# Editing a minibinder against nucleoside-diphosphate kinase

The target was a nucleoside-diphosphate kinase from unclassified Bacillota.

Target sequence: MASRTFIMLKPDAIEKSLENEILAFFKDYGIEVVRWKTVTVDEPLIMSHYQEIIDRLNLPDFPNRIRAYFVGKTVRIFEMESKENNVVAKVRELIGTTDPSKAGADTIRGKYSNDSMELAKQQERLVHNLIHASDSDENAYKEIELWFK

Starting minibinder: DDEVEEIAREYARRFAEAESKEEVERIIRRLVRRAQREDADGEDSDSARRMYRFLYSVVELFLDDFGEMKESVRDYARQ

Predicted starting complex, target first:
């Protein structure tokens, strides 16, 4: 039975025109597109994606960092599938670590991002790490519902 | 600035010991309140800023990869 996950190419991936390279990377592992959509991100949408944490944590400046990275920018969202039953975990392995400077050279973030969490900290912004992928089957379902509405 | 670093190590140990995402969120809120107290005193906004820098790194990892966050704070706490 096919398994499904959600990915989003973040604004930095779109600005670098990495769409075809990243999709080809997944296709080499048998992970294919079910559907996709190009989205111009508005604040209600991205804050819905982050809302549970933002509401509970009261972090100054963190919402501004989210706005700066996403609002008014273009992303591309995908529902992805594999015939294997572990696609959520496999996609997360393939994208690499959160900090691209520590990600393996055979991962998407290690291969294509030049950013680091140290530089992002210095510049007081979110790290530019190209891609979001759901961290569980439950979140994959929720994120697909949110973004493809 | 050894005081802020000691606080960060203390909280890294707390994050490393947390057994659930809900417990991590409570620890985050505690550290936010601590940083807010430093900022509100007006004397040491640099200490508050440095606490937030540690905290934002933890939060960004927590949001992206809980397991990676746990490894990172454990390694930091052992230093």
């Amino acid at each position: 039975m096919a398994s499904r996950t959600f990915i989003m190419l973040k604004p930095d991936a779109i600005e670098k025109s990495l769409e075809n390279e990243i999709l080809a990377f997944f296709k080499d592992y048998g992970i294919e597109v079910v559907r996709w959509k190009t989205v111009t991100v508005d604040e209600p949408l991205i804050m819905s994606h982050y809302q549970e944490i933002i509401d509970r944590l009261n972090l100054p400046d963190f919402p501004n960092r989210i706005r700066a990275y996403f609002v008014g920018k273009t992303v591309r969202i995908f529902e992805m599938e594999s015939k294997e039953n572990n696609v959520v975990a496999k996609v997360r392995e393939l994208i690499g670590t959160t900090d691209p400077s520590k990600a393996g050279a055979d991962t998407i973030r290690g291969k294509y991002s030049n950013d680091s969490m140290e530089l992002a900290k210095q510049q007081e912004r979110l790290v530019h790490n190209l891609i979001h992928a759901s961290d569980s089957d439950e979140n994959a379902y929720k994120e697909i519902e949110l973004w493809f509405k | 600035d050894d005081e802020v670093e000691e606080i960060a190590r203390e909280y890294a140990r707390r994050f490393a010991e947390a057994e659930s995402k809900e417990e991590v969120e409570r620890i985050i809120r505690r550290l936010v309140r601590r940083a807010q107290r430093e900022d509100a005193d007006g004397e040491d906004s640099d200490s508050a800023r440095r606490m937030y820098r540690f905290l934002y790194s933890v939060v960004e990892l927590f949001l992206d990869d809980f397991g990676e966050m746990k490894e990172s704070v454990r390694d930091y706490a052992r230093q």

All structures and binding effects described here were predicted by computation, and none was measured experimentally.

## Step 1: p.Tyr56His

The edit p.Tyr56His was predicted to be advantageous, and the variant became the current lead. In helix 3 of the binder, Tyr56 had rested against target Leu59, Phe62 and Arg65 and hydrogen-bonded to the backbone of target Pro60. Histidine kept all of these contacts and added one with target Asp61. Its smaller, more polar ring may have better suited this mixture of hydrophobic and charged groups.

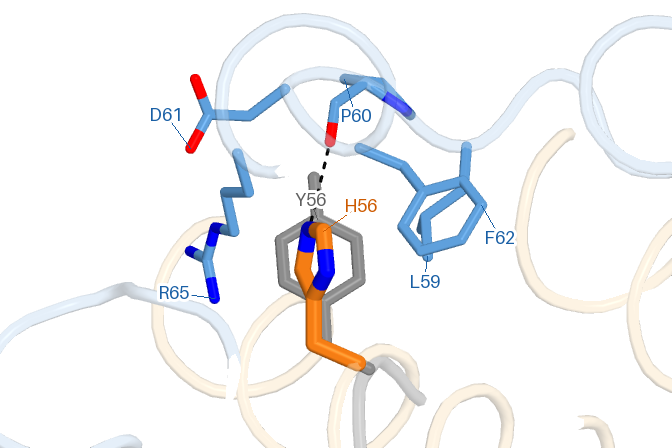
The p.Tyr56His edit beside target Leu59, Pro60, Asp61, Phe62 and Arg65, with the old side chain in gray, the new one in orange and target residues in blue. Only one of the repeated predictions is pictured each time, with dashes for its possible hydrogen bonds; the text counts only contacts that most of the models share.

## Step 2: p.His56Glu

With p.His56Glu, the design was expected to be a weaker binder than the current lead. Glutamate formed a salt bridge with target Arg65 and hydrogen-bonded to the backbone of target Phe62 in place of Pro60. However, it also brought a negative charge near target Asp61. That repulsion, together with the loss of the ring, probably outweighed the new bridge, and His56 was retained.

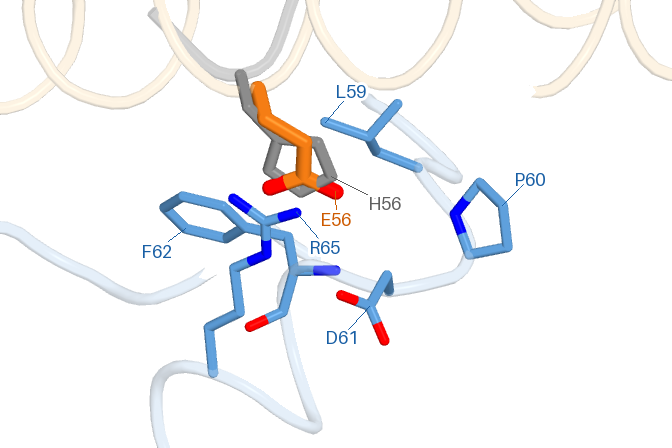
The p.His56Glu edit with target Leu59, Pro60, Asp61, Phe62 and Arg65.

## Step 3: p.Glu68Gln

The substitution p.Glu68Gln was predicted to be damaging. Binder Glu68, in helix 4, had lain against target Thr97 and Thr98 and made hydrogen bonds to both the backbone and side chain of Thr98. Glutamine kept only the Thr97 contact. The two residues are similar in size, so the result suggested that this target loop favored a carboxylate, a stronger hydrogen-bond acceptor than an amide. The edit was dropped.

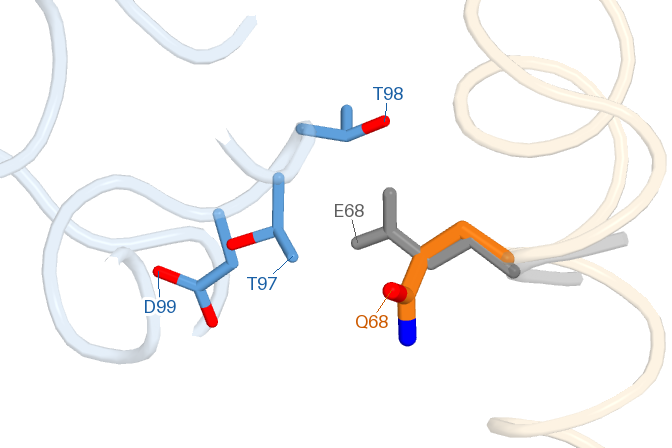
The p.Glu68Gln edit beside target Thr97, Thr98 and Asp99.

## Step 4: p.Glu68Lys

Reversing the same charge with p.Glu68Lys also gave what was expected to be a weaker binder, so the current lead stood. Lysine made no lasting contact with the target. Its ammonium group donates hydrogen bonds and cannot accept them, which likely explained why it failed to replace glutamate at target Thr98.

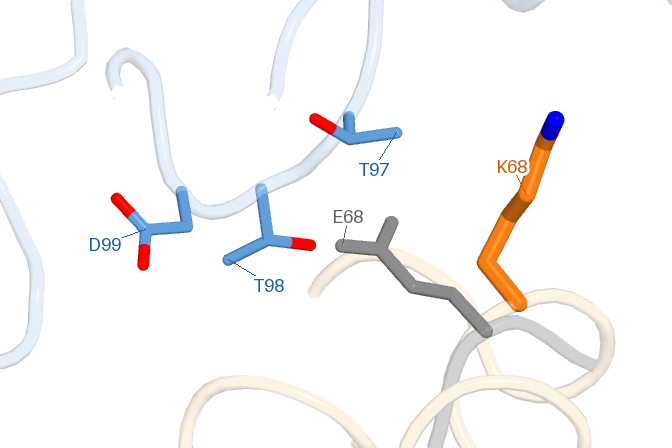
The p.Glu68Lys edit near target Thr97, Thr98 and Asp99.

## Step 5: p.Val32Trp

The edit p.Val32Trp was predicted to be tolerated but offered no clear gain, and it was not kept. Binder Val32, in helix 2, had touched target Leu59, and the larger tryptophan reached target Pro60 as well. Meanwhile, binder Tyr52 lost its own contact with Pro60, and binder Lys21 lost its salt bridge to target Asp135. Gains and losses may simply have cancelled.

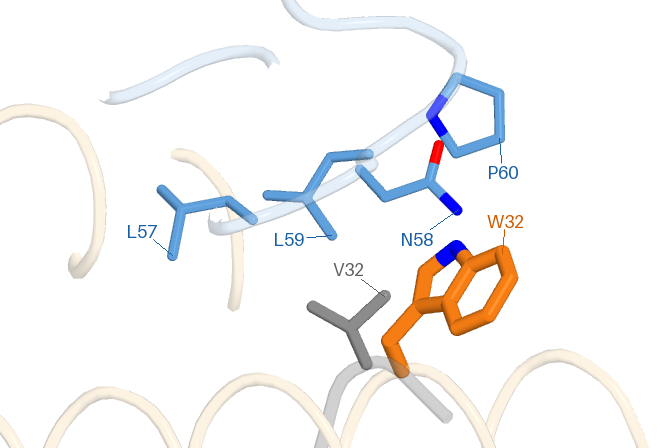
The p.Val32Trp edit beside target Leu57, Asn58, Leu59 and Pro60.

## Step 6: p.Arg53Ser

The variant carrying p.Arg53Ser was expected to be a stronger binder and became the current lead. Binder Arg53, in helix 3, had leaned against target Lys121, whereas serine only grazed it. Removing a long, positive side chain from beside a lysine may have relieved repulsion.

In helix 4, binder Asp75 gained a salt bridge to target Lys102, and binder Tyr76 gained hydrogen bonds to target Asp99 and Lys102. These arose away from the edited residue, and their share in the improvement was uncertain.

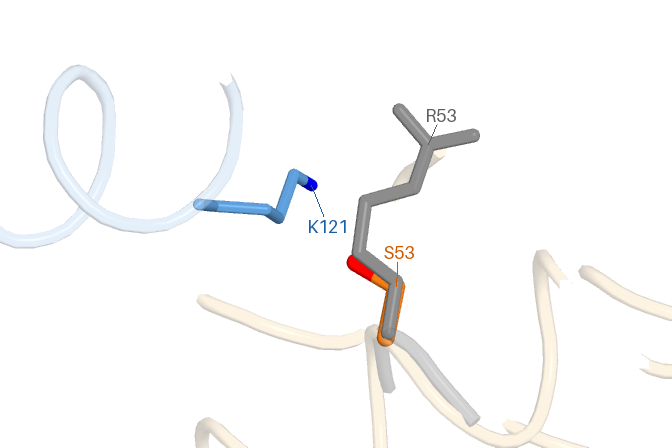
The p.Arg53Ser edit next to target Lys121.

## Step 7: p.Val32Ile

Although conservative, p.Val32Ile was predicted to be damaging, and valine stayed. Isoleucine kept the contact with target Leu59 and added target Leu57, but binder Glu25 and Ile28 both lost their hold on Leu57. The bridge from binder Asp75 to target Lys102 also disappeared. Since tryptophan had been tolerated here, size alone was an unlikely cause; isoleucine's particular shape may have displaced its neighbors from Leu57.

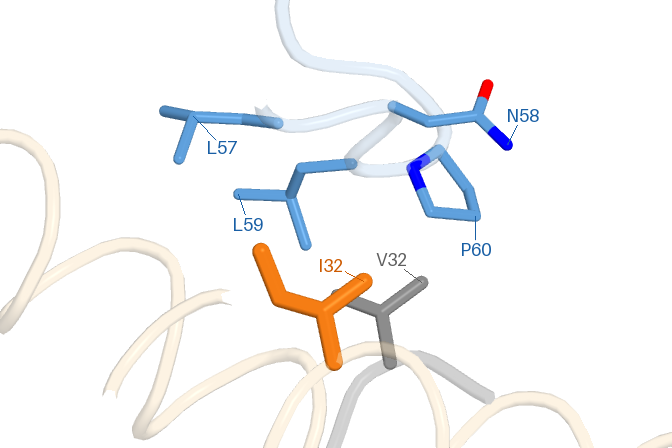
The p.Val32Ile edit beside target Leu57, Asn58, Leu59 and Pro60.

## Step 8: p.Asp75Glu

Predicted binding was essentially unchanged by p.Asp75Glu, which was not adopted. The longer glutamate preserved the negative charge in helix 4, yet it lost the salt bridge to target Lys102 and found no regular partner. That bridge therefore seemed to contribute little.

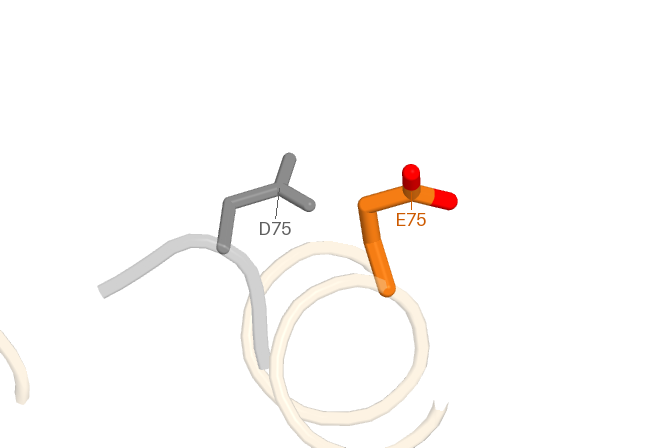
The p.Asp75Glu edit, with the old binder superimposed on the new pose and no target residue near enough to draw.

## Step 9: p.Glu68Gly

Removing a side chain with p.Glu68Gly was predicted to be damaging, and the current lead was kept. Glycine lost the contacts with target Thr97 and Thr98, including both hydrogen bonds, and may also have loosened helix 4. Glutamine, lysine and glycine had all given up the bonds to Thr98, making that loss the simplest shared explanation.

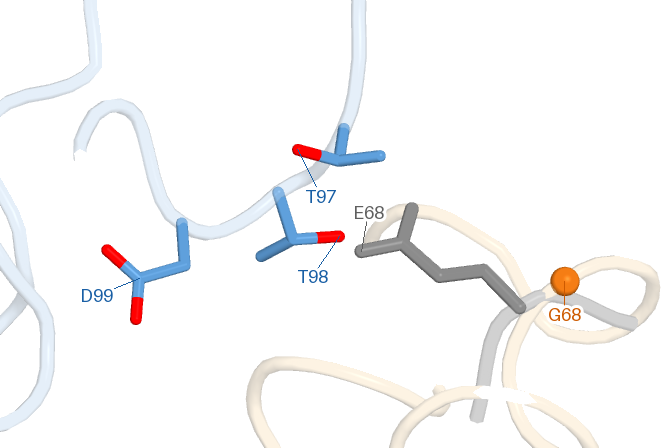
The p.Glu68Gly edit near target Thr97, Thr98 and Asp99.

## Step 10: p.Val4Ala

The edit p.Val4Ala was predicted to be tolerated, with no evident benefit, and was not carried forward. Neither valine nor alanine engaged the target from this position in binder helix 1, consistent with the neutral result.

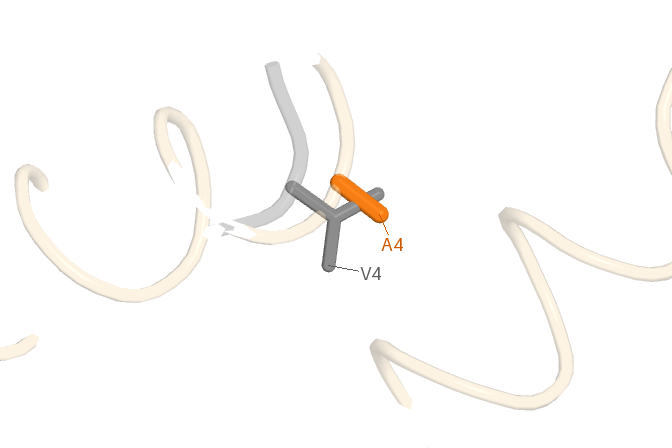
The p.Val4Ala edit, with no target residue near enough to draw.

## Step 11: p.Asp64Lys

With p.Asp64Lys, the design was expected to be a much weaker binder and was discarded. Binder Asp64, at the end of helix 3, had formed a salt bridge with target Arg109, a hydrogen bond with target Thr98 and a backbone hydrogen bond to target Arg92. The variant could not be placed reliably on the target, so its contacts were unknown. A positive charge near two arginines would plausibly have turned attraction into repulsion.

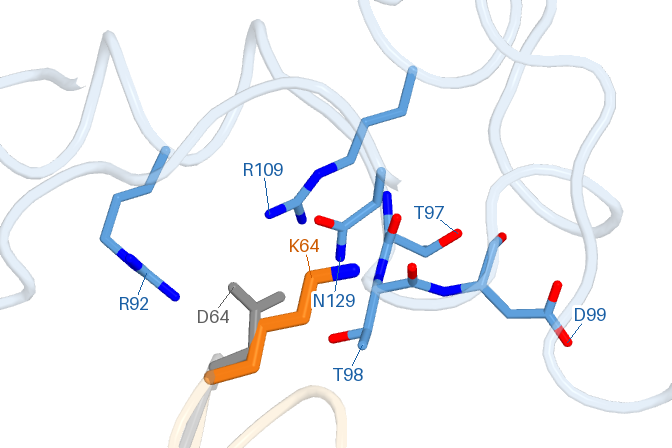
The p.Asp64Lys variant superimposed on the earlier design's pose, with target Arg92, Thr97, Thr98, Asp99, Arg109 and Asn129.

## Step 12: p.Asp64Tyr

At the same position, p.Asp64Tyr was predicted to be damaging, though less severely than lysine. Tyrosine lay against target Arg92, Thr98 and Arg109, kept the backbone bond to Arg92, and added hydrogen bonds to the backbones of target Arg92 and Gly96. However, the Arg109 salt bridge and Thr98 hydrogen bond were gone, as was the bridge from binder Asp65 to Arg92. The added contacts apparently could not replace a negative charge in this basic site, and aspartate remained.

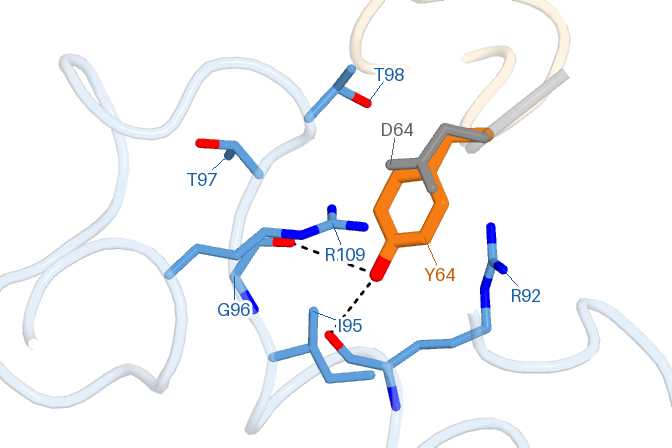
The p.Asp64Tyr edit among target Arg92, Ile95, Gly96, Thr97, Thr98 and Arg109.

## Step 13: p.Leu61Gln

The p.Leu61Gln variant was expected to be a weaker binder and was set aside. Binder Leu61, in helix 3, had nestled against target Thr98 and Met117. Glutamine touched the same residues but gained no hydrogen bond to them, so its polar amide was probably a poorer match for the methionine. Binder Asp75 and Tyr76 also lost their bonds to the target.

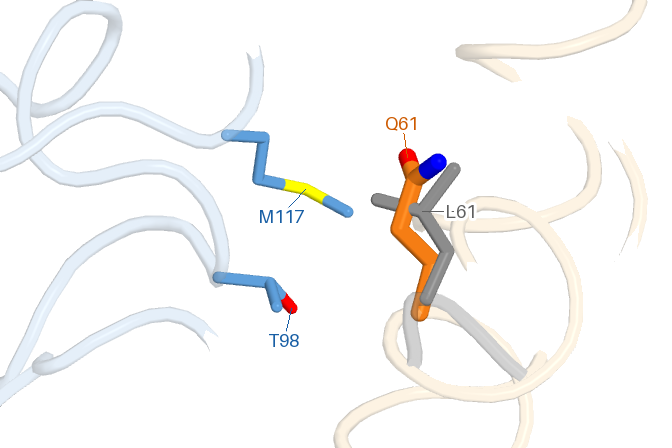
The p.Leu61Gln edit with target Thr98 and Met117.

## Step 14: p.Tyr52His

The edit p.Tyr52His was predicted to be damaging, leaving the current lead in place. Both residues contacted target Pro60 from helix 3, but tyrosine's larger ring may have covered the proline better. Binder Arg29 also came near the similarly charged target Arg56, and the bonds from binder Asp75 and Tyr76 were again lost. The contacts did not single out a cause.

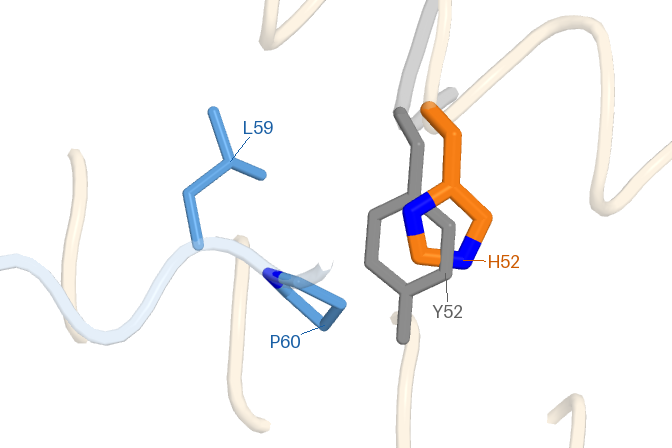
The p.Tyr52His edit beside target Leu59 and Pro60.

## Step 15: p.Arg78Glu

Despite reversing a charge, p.Arg78Glu was predicted to be tolerated; it brought no gain and was not kept. Binder Arg78, in the terminal loop, had only brushed target Lys121, and glutamate made no persistent contact. The bonds from binder Asp75 and Tyr76 vanished here without an apparent penalty, suggesting that their loss did not by itself explain steps 13 and 14.

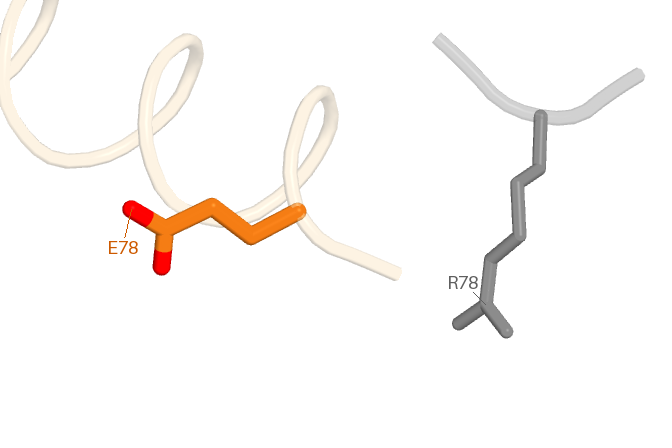
The p.Arg78Glu edit, with the old binder superimposed on the new pose and no target residue near enough to draw.

## Step 16: p.Leu61Phe

Introducing p.Leu61Phe gave what was expected to be a far weaker binder, and leucine was retained. Phenylalanine still met target Thr98 and Met117, while the bonds from binder Asp75 and Tyr76 were lost once more. These changes did not explain the size of the effect. Taken with the glutamine result, it suggested that the site needed leucine's shape as well as its hydrophobicity, and that a rigid ring fitted poorly.

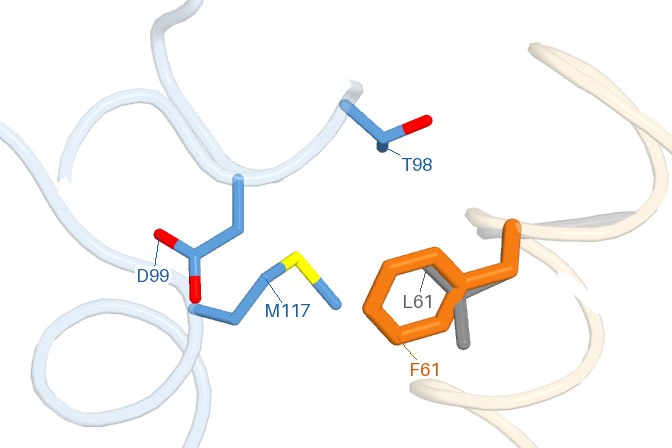
The p.Leu61Phe edit beside target Thr98, Asp99 and Met117.

## The final design and the target's preferences

The best design was the one from step 6, carrying p.Arg53Ser+p.Tyr56His. It was expected to be a stronger binder than the starting design, and its interface was modelled with confidence.

Final sequence: DDEVEEIAREYARRFAEAESKEEVERIIRRLVRRAQREDADGEDSDSARRMYSFLHSVVELFLDDFGEMKESVRDYARQ

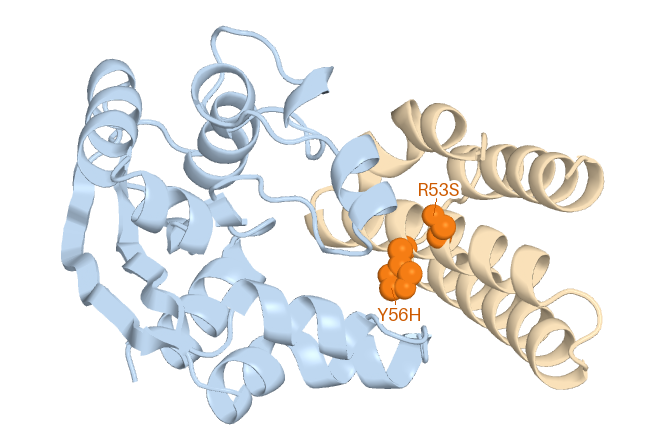
The final complex, with the target in pale blue, the binder in pale orange and the side chains that differ from the start as orange spheres.

The predictions favored two acidic anchors on the binder: Asp64 facing target Arg109 and Thr98, and Glu68 hydrogen-bonding to Thr98. Between target Thr98 and Met117, they favored leucine at binder position 61. Binder Ile28, Val32, Leu55, Val59 and Leu63 covered the hydrophobic patch formed by target Ile53, Leu57, Leu59 and Phe62, although of these only position 32 was varied. Around target Pro60, histidine was preferred at binder position 56 and tyrosine at 52. Near target Lys121, a small, neutral serine at binder position 53 fared better than arginine.

The edits to avoid, by these predictions, were above all a positive charge at binder position 64 and a bulky ring at 61. Removing either acidic anchor, making position 61 polar, placing an acid at 56 or using isoleucine at 32 was also unfavorable. The edits tried at binder positions 4, 75 and 78 made little predicted difference.